# Designing a minibinder against a RimI-like acetylase

The target is the ribosomal protein S18 acetylase RimI-like enzyme from Actinomycetes.

Target sequence: MTGFATYEPDAGGRPAAPVSLRPATRGDVEAILRIELAAGRSAGSVGSAEGYRRAIADPDRCVLVAVLEGAEGPAVAGWAKTHHHLDVADPAPAGHYLAGITVDPAWRRRGIATALTDARLQWIGARSDEAFYVVNVQNRASIELHTRWGFTEVLRAPRLTGVEFEGGVGLLLRAFLDGGGGLQG

Starting binder: MTKEEMREYVLKNLYAALKAIENYGQDAEIAFEALSERVVKVAKENGFTKEEIREYGKEMLEIAEDWLAGNEEQFEEAKKAVEEILKKL

A model of the two together, with the target as the first chain:
Amino acid sequence: MTGFATYEPDAGGRPAAPVSLRPATRGDVEAILRIELAAGRSAGSVGSAEGYRRAIADPDRCVLVAVLEGAEGPAVAGWAKTHHHLDVADPAPAGHYLAGITVDPAWRRRGIATALTDARLQWIGARSDEAFYVVNVQNRASIELHTRWGFTEVLRAPRLTGVEFEGGVGLLLRAFLDGGGGLQG
Amino acid sequence: MTKEEMREYVLKNLYAALKAIENYGQDAEIAFEALSERVVKVAKENGFTKEEIREYGKEMLEIAEDWLAGNEEQFEEAKKAVEEILKKL
Repeated sequence: MTGFATYEPDAGGRPAAPVSLRPATRGDVEAILRIELAAGRSAGSVGSAEGYRRAIADPDRCVLVAVLEGAEGPAVAGWAKTHHHLDVADPAPAGHYLAGITVDPAWRRRGIATALTDARLQWIGARSDEAFYVVNVQNRASIELHTRWGFTEVLRAPRLTGVEFEGGVGLLLRAFLDGGGGLQG
Repeated sequence: MTKEEMREYVLKNLYAALKAIENYGQDAEIAFEALSERVVKVAKENGFTKEEIREYGKEMLEIAEDWLAGNEEQFEEAKKAVEEILKKL
């Protein structure tokens, strides 16, 4: 009975059961859609199946699923991705961005989001000395959460990475990554 | 601005909106409202007719339908936003 994440993760933030992370595949799209809907995302905010397939197929992105082993086989409990932003049409710099993370509500508070973010930052760190994250200024919970990885505010704008922020203020956050890519400038 | 330059502007902004939806979870109605307002403003400033602007709206929705395949509710939100802006022409 202890093979699942039955322990309260808010005491330590670690998965209570073994969680493995792996690259997402096309077979994961249905689980990703289920998780997005279960998390209460609006119809306009849940991505399309084709959009998820494009992200999964892109070698310039990290797209991960978190998998829990259960009595009836593995179950996808969360997912996250990065985006390599190259367009400079707004003040958002070119670079690697944390670009979505969702944990199945049934498996929250078990450290899955932390594991997915650690893995994305490790992937980015092999490619860059810095990572970016864009967020609505009103989303104080997300902003506070990301301080644990050293994300701090760089600038504010009404539009970042093409995203139009409700209330007219988006934040660009940046974290510096040690050991990423090896060479010092 | 030539017709070719205007079309390039429309497509650049369309793909930026689609990528914001896809990559950052931007709400489709909000993205396409902002996109459509921007396209209408620039097209009017450059002397394009209402009929030409509606044709840009049609092309945007054709591309969006393909891009958003597999999430019909998301496409319907985008379509609603475009159509509401174009009704005001």

All structures and outcomes here are computed predictions about the interface, with nothing measured.

## Round 1: N23D, D27N, F75L

The binder's N23, in helix 1, hydrogen-bonds to target R61, K81 and H83, and its loop residue D27 to target S42. Its F75, in helix 4, makes no lasting contact. What does changing all three do?

Predicted affinity decreases, so the starting design remains the current lead. D23 forms a salt bridge with target R61, but N27 lets go of target S42, a loss that may outweigh the gain.

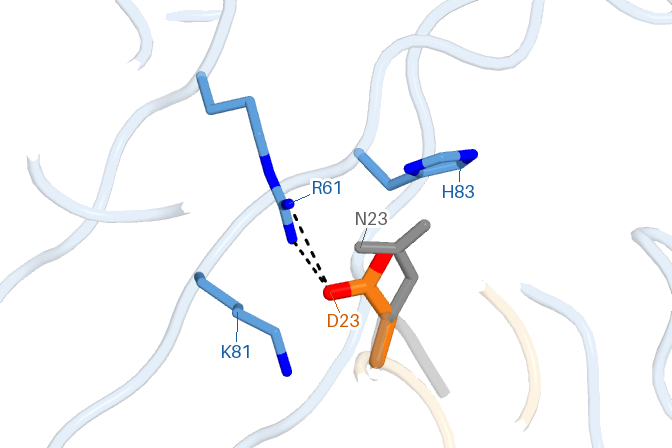
N23D beside target R61, K81 and H83, with the old side chain gray, the new one orange and target residues blue. The close-ups each come from a single predicted structure, whose polar contacts are dashed; only those that persist from model to model count as bonds in the text.

## Round 2: R38N, A69N, Q74H

Binder R38, in helix 2, pairs with target E164, and loop residue A69 grazes target S48 to E50. In helix 4, Q74 hydrogen-bonds to the target backbone at G44 and V46. Can other polar residues stand in?

By the model, this variant is far less likely to bind, and it finds no reliable placement. Losing the salt bridge or the backbone bonds could be responsible.

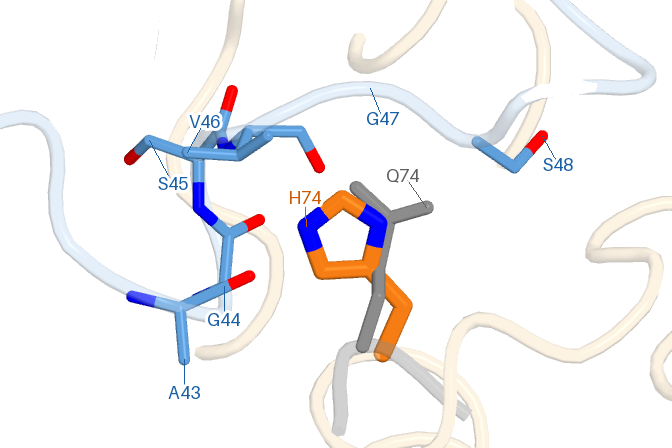
Q74H overlaid on the earlier pose, beside target A43 to S48.

## Round 3: A69S, N71T, E77H

In the binder loop holding A69, N71 hydrogen-bonds to the backbone of target V46 and G47, while E77 in helix 4 skims target G44. How do these replacements fare?

Predicted affinity decreases sharply, leaving the pose uncertain. Threonine may be too short to reach the backbone as asparagine does.

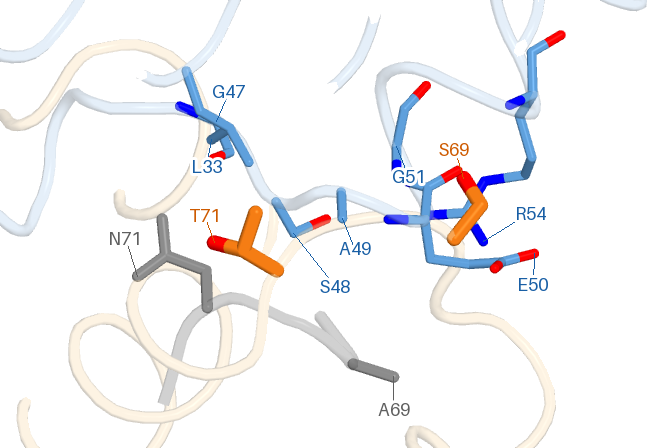
A69S and N71T overlaid on the earlier pose, near target G47 to G51.

## Round 4: A20K, G25A, D27E

Binder A20, in helix 1, rests against target G162 and V163. In the following loop, G25 brushes target R41 and S45, and D27 bonds to target S42. What if each grows larger?

Binding becomes much less likely in the model, with no dependable pose. Crowding is a plausible cause, though no single change can be blamed.

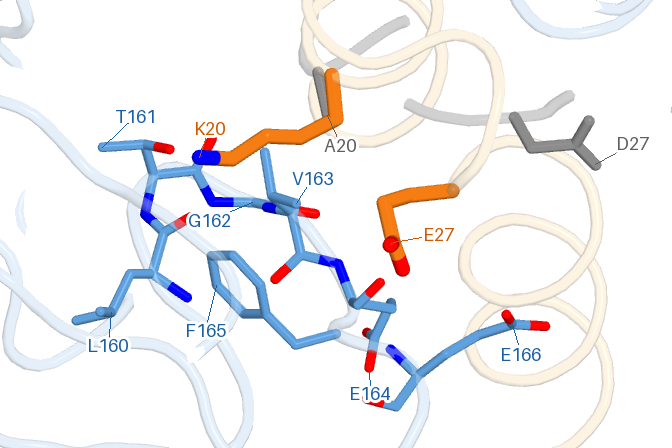
D27E and A20K overlaid on the earlier pose, with target L160 to E166.

## Round 5: N23D, A34G

Binder N23 bonds to target R61, K81 and H83, and A34 in helix 2 leans on target E164. What happens with aspartate and glycine there?

Predicted affinity decreases, and the new contacts are uncertain. Glycine removes the methyl group at position 34 and may loosen the helix, but D23 could also contribute.

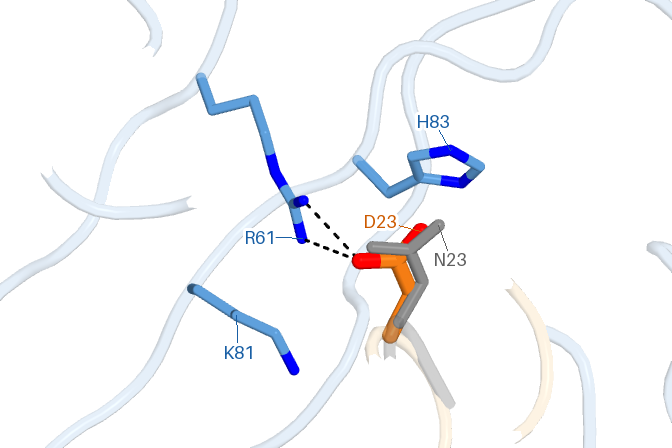
N23D with target R61, K81 and H83.

## Round 6: N23S, E45K

What about serine in place of binder N23, next to target R61 and H83, plus a charge reversal at E45, a helix 2 residue with no stable target partner?

The model rates this design less likely to bind. S23 keeps the same partners and K45 finds none, so the contacts do not explain the result.

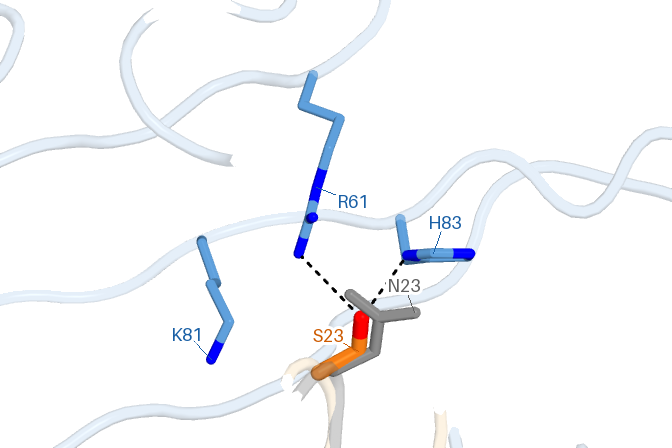
N23S with target R61, K81 and H83.

## Round 7: K12R, A20Q

On binder helix 1, K12 lightly meets target A89, and A20 lies against target G162 and V163. What do bulkier side chains bring?

They bring a large decrease in predicted affinity and no settled pose. Together with round 4, this suggests that position 20 has little spare room.

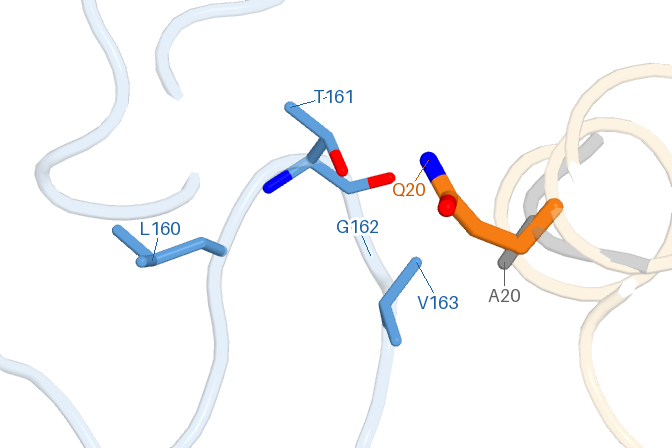
A20Q overlaid on the earlier pose, against target L160 to V163.

## Round 8: A16E, E22F, E73D

In binder helix 1, A16 grazes target R159, while E22 touches target G51 and pairs with R54. In helix 4, E73 rests on target A43. How does the complex respond?

Predicted affinity decreases, and the binder docks differently. E16 bonds to target S42 and S45, F22 lies against target T161 and F165, and D73 bonds to target H85. Removing the R54 salt bridge may help release the original arrangement.

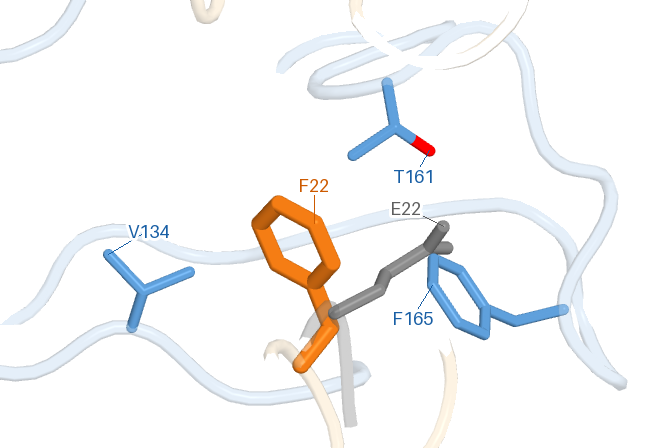
E22F near target V134, T161 and F165, with the old binder overlaid on the new pose.

## Round 9: E22S, A34D, A69R

Binder E22 pairs with target R54, A34 contacts target E164, and A69 skims target S48 to E50. What comes of redistributing charge among them?

This version is far less likely to bind, by the model, and has no convincing placement. Serine cannot keep the salt bridge, and D34 may repel target E164.

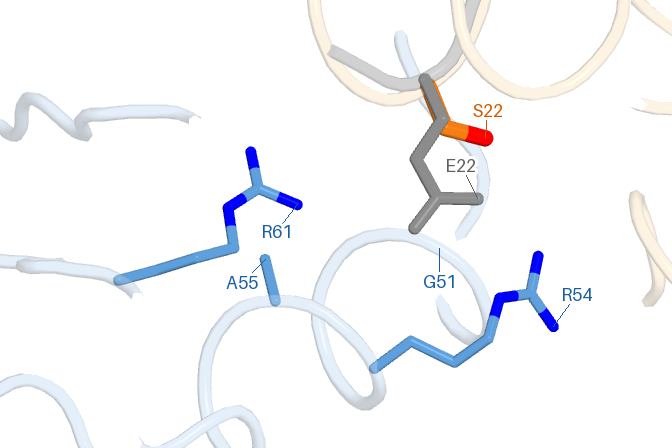
E22S overlaid on the earlier pose, near target G51, R54 and R61.

## Round 10: N23W, A69H

Binder N23 hydrogen-bonds to target R61, K81 and H83, whereas A69 only brushes the target. How do aromatic rings fare at both positions?

Predicted affinity increases, and both changes enter the current lead. W23 spreads over target R61, H83 and H85, with backbone hydrogen bonds to K81 and H83, while H69 hardly reaches target E50. Binder K12 gains a salt bridge with target D87, although binder A28, W67 and N71 lose contacts. The broader packing and new charge pair may outweigh those losses.

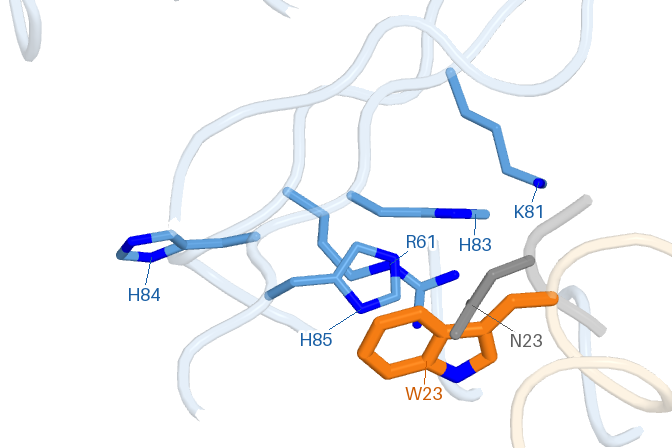
N23W among target R61, K81, H83 and H85.

## Round 11: G25P, Q26R, R38G

In the current lead, loop residue G25 skims target G44 and S45, and Q26 lies along target V163 and E164, bonding to the latter's backbone. Binder R38 touches target R159 and pairs with E164. What follows when all three change?

Predicted affinity decreases steeply, and no clear pose emerges. Proline may distort the loop, and glycine gives up the salt bridge.

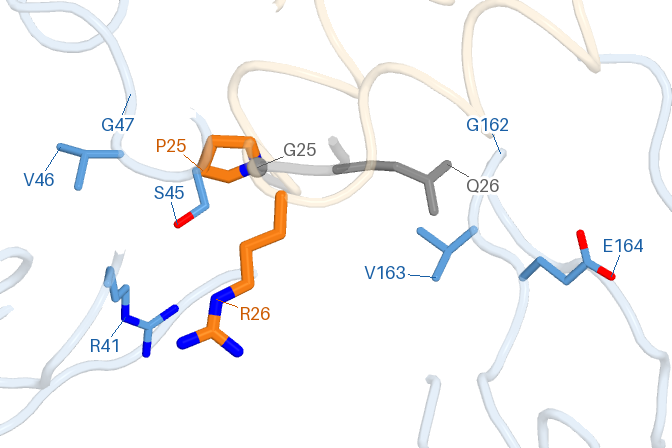
Q26R and G25P with target R41, S45, V163 and E164.

## Round 12: K19Y, W23S, W67F

On binder helix 1, K19 just reaches target D87, and W23 covers target R61, H83 and H85. In helix 3, W67 makes a backbone hydrogen bond to target R54. What does rearranging the aromatics do?

The design is more likely to bind, by the model, and becomes the current lead. Y19 settles against target H83, S23 hydrogen-bonds to target R61, H83 and, backbone to backbone, G100, and F67 adds packing against target R54. Binder E22 also gains a salt bridge with target R61. Perhaps serine lets the helix sit closer while tyrosine supplies the aromatic contact. Since serine was part of a loss in round 6, any benefit probably depends on its neighbours.

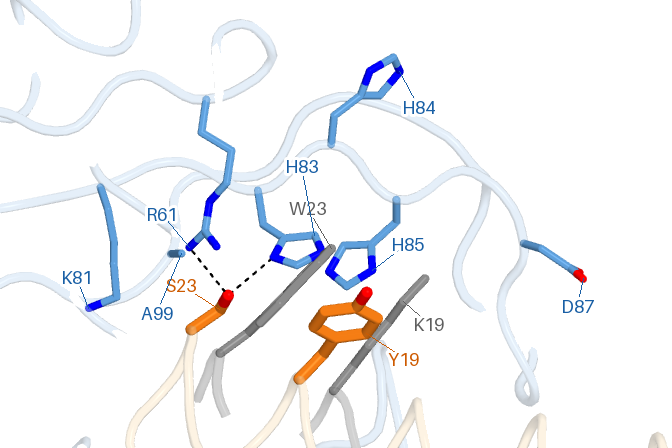
W23S and K19Y with target R61, H83, H85 and D87.

## Round 13: Y19N, S23D, F67W

Binder Y19 contacts target H83, S23 bonds to target R61, H83 and G100, and F67 leans on target R54. How do asparagine, aspartate and tryptophan compare?

Predicted affinity decreases greatly. N19 bonds to target H83, W67 keeps the R54 contacts, and D23 pairs with target R61. However, binder E22 loses its own bridge to R61, and binder K12 and Y24 lose hydrogen bonds. The adjacent acids may compete for one arginine.

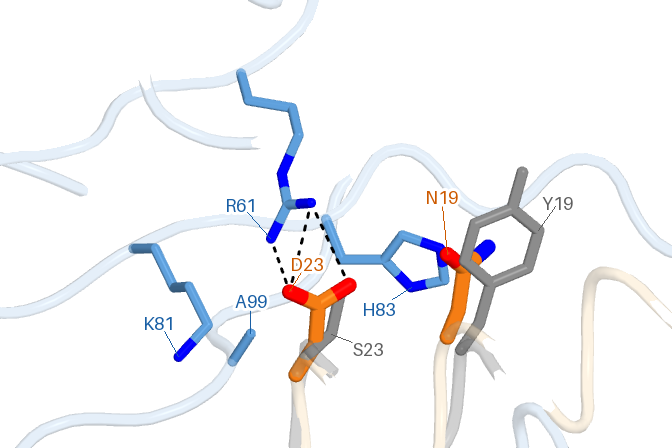
S23D and Y19N beside target R61, K81, H83 and A99.

## Round 14: S23N, I30T

Binder S23 bonds to target R61, H83 and G100, while I30 in helix 2 grazes target E164. What if asparagine returns, accompanied by threonine?

The model makes binding far less likely. N23 keeps target R61 and H83 but trades the G100 backbone bond for one to K81, and T30 remains peripheral. Binder K12 loses its bond to target V88, and F67 its packing against target R54. In this setting, asparagine may nudge the binder out of position.

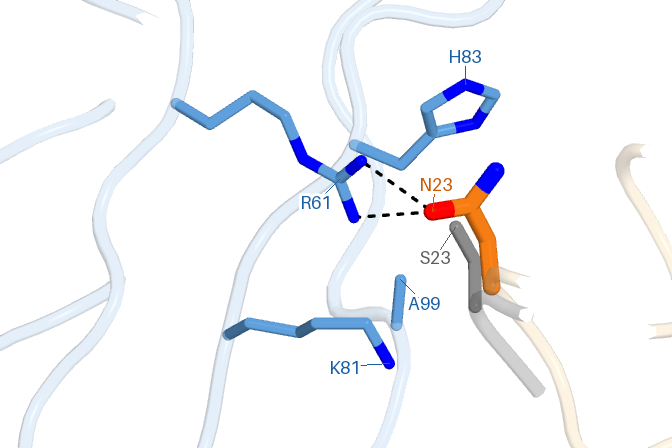
S23N beside target R61, K81, H83 and A99.

## Round 15: K12R, A16Q

Binder K12 now pairs with target D87, bonds to the V88 backbone and touches A89. Binder A16 lightly meets target A89, R159, T161 and G162. How do larger side chains perform?

Predicted affinity decreases markedly, even though R12 keeps the salt bridge and Q16 bonds to target R159. The V88 bond disappears, as does the bond from binder N13 to R159, so the new contacts may displace more useful ones.

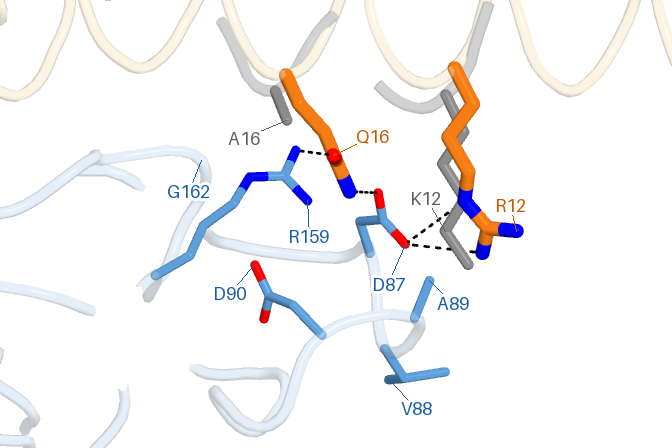
A16Q and K12R with target D87, V88, A89, R159 and G162.

## Round 16: K12E, Y19Q, R38M

Binder K12 and R38 pair with target D87 and E164 respectively, and Y19 rests on target H83. What happens without those positive charges and that ring?

Binding is much less likely by the model, which cannot place the binder reliably. E12 probably repels target D87, and methionine cannot form a salt bridge.

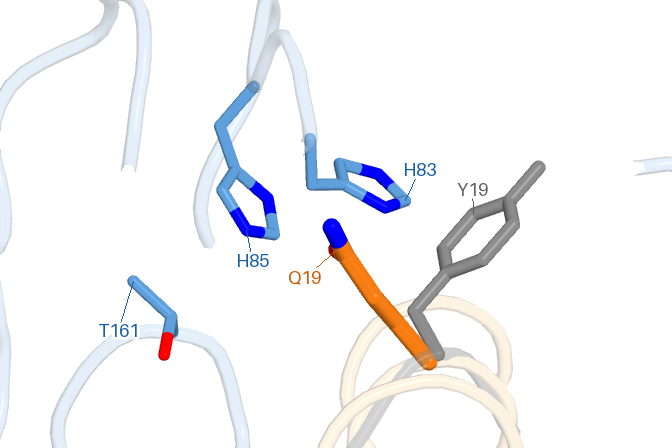
Y19Q overlaid on the earlier pose, near target H83, H85 and T161.

## Round 17: K12H, E22V, F67Y

Binder K12 pairs with target D87, E22 bridges target R54 and R61, and F67 lies against R54. Where do these replacements lead?

A large decrease in predicted affinity follows, with the pose unresolved. Lost charge pairing is a likely cause, though tyrosine's effect cannot be separated.

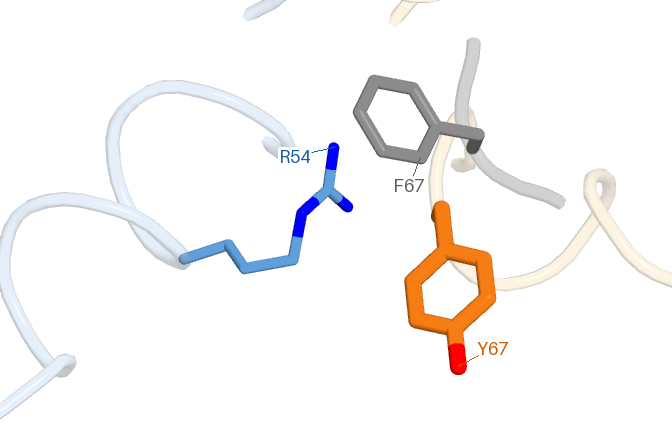
F67Y overlaid on the earlier pose, beside target R54.

## The best design: K19Y, N23S, W67F, A69H

The design from round 12 is the best overall, with a confidently modelled interface and a large increase in predicted affinity over the start.

Final sequence: MTKEEMREYVLKNLYAALYAIESYGQDAEIAFEALSERVVKVAKENGFTKEEIREYGKEMLEIAEDFLHGNEEQFEEAKKAVEEILKKL

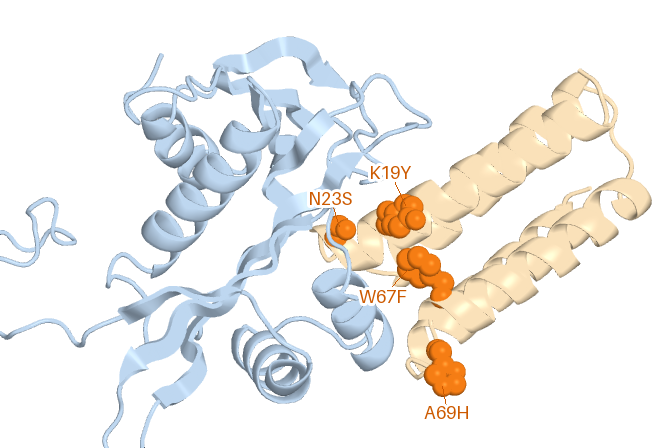
The final complex, with the target pale blue, the binder pale orange and side chains that differ from the start as orange spheres.

## What this target wants

The predictions favor an interface built on binder helix 1. It offers lysine at 12 to target D87, tyrosine at 19 to target H83, a small alanine at 20 to target G162 and V163, and glutamate at 22 to target R54 and R61. At 23, a small hydrogen-bonding serine is favored alongside Y19 and F67. Binder Y24, never varied, nestles against target A99, V134, T161 and V163.

Around this core, the favored binder keeps Q26, A34 and a positive R38 facing target E164, and an aromatic residue at 67 against target R54. Its polar D27, N71 and Q74 hydrogen-bond to the target loop from S42 to V46.

The predictions disfavor enlarging binder positions 16 or 20, placing aspartate at 23 or 34, replacing G25, and removing the charges at 12, 22 or 38. Every round combines changes, so each single-position preference remains an inference.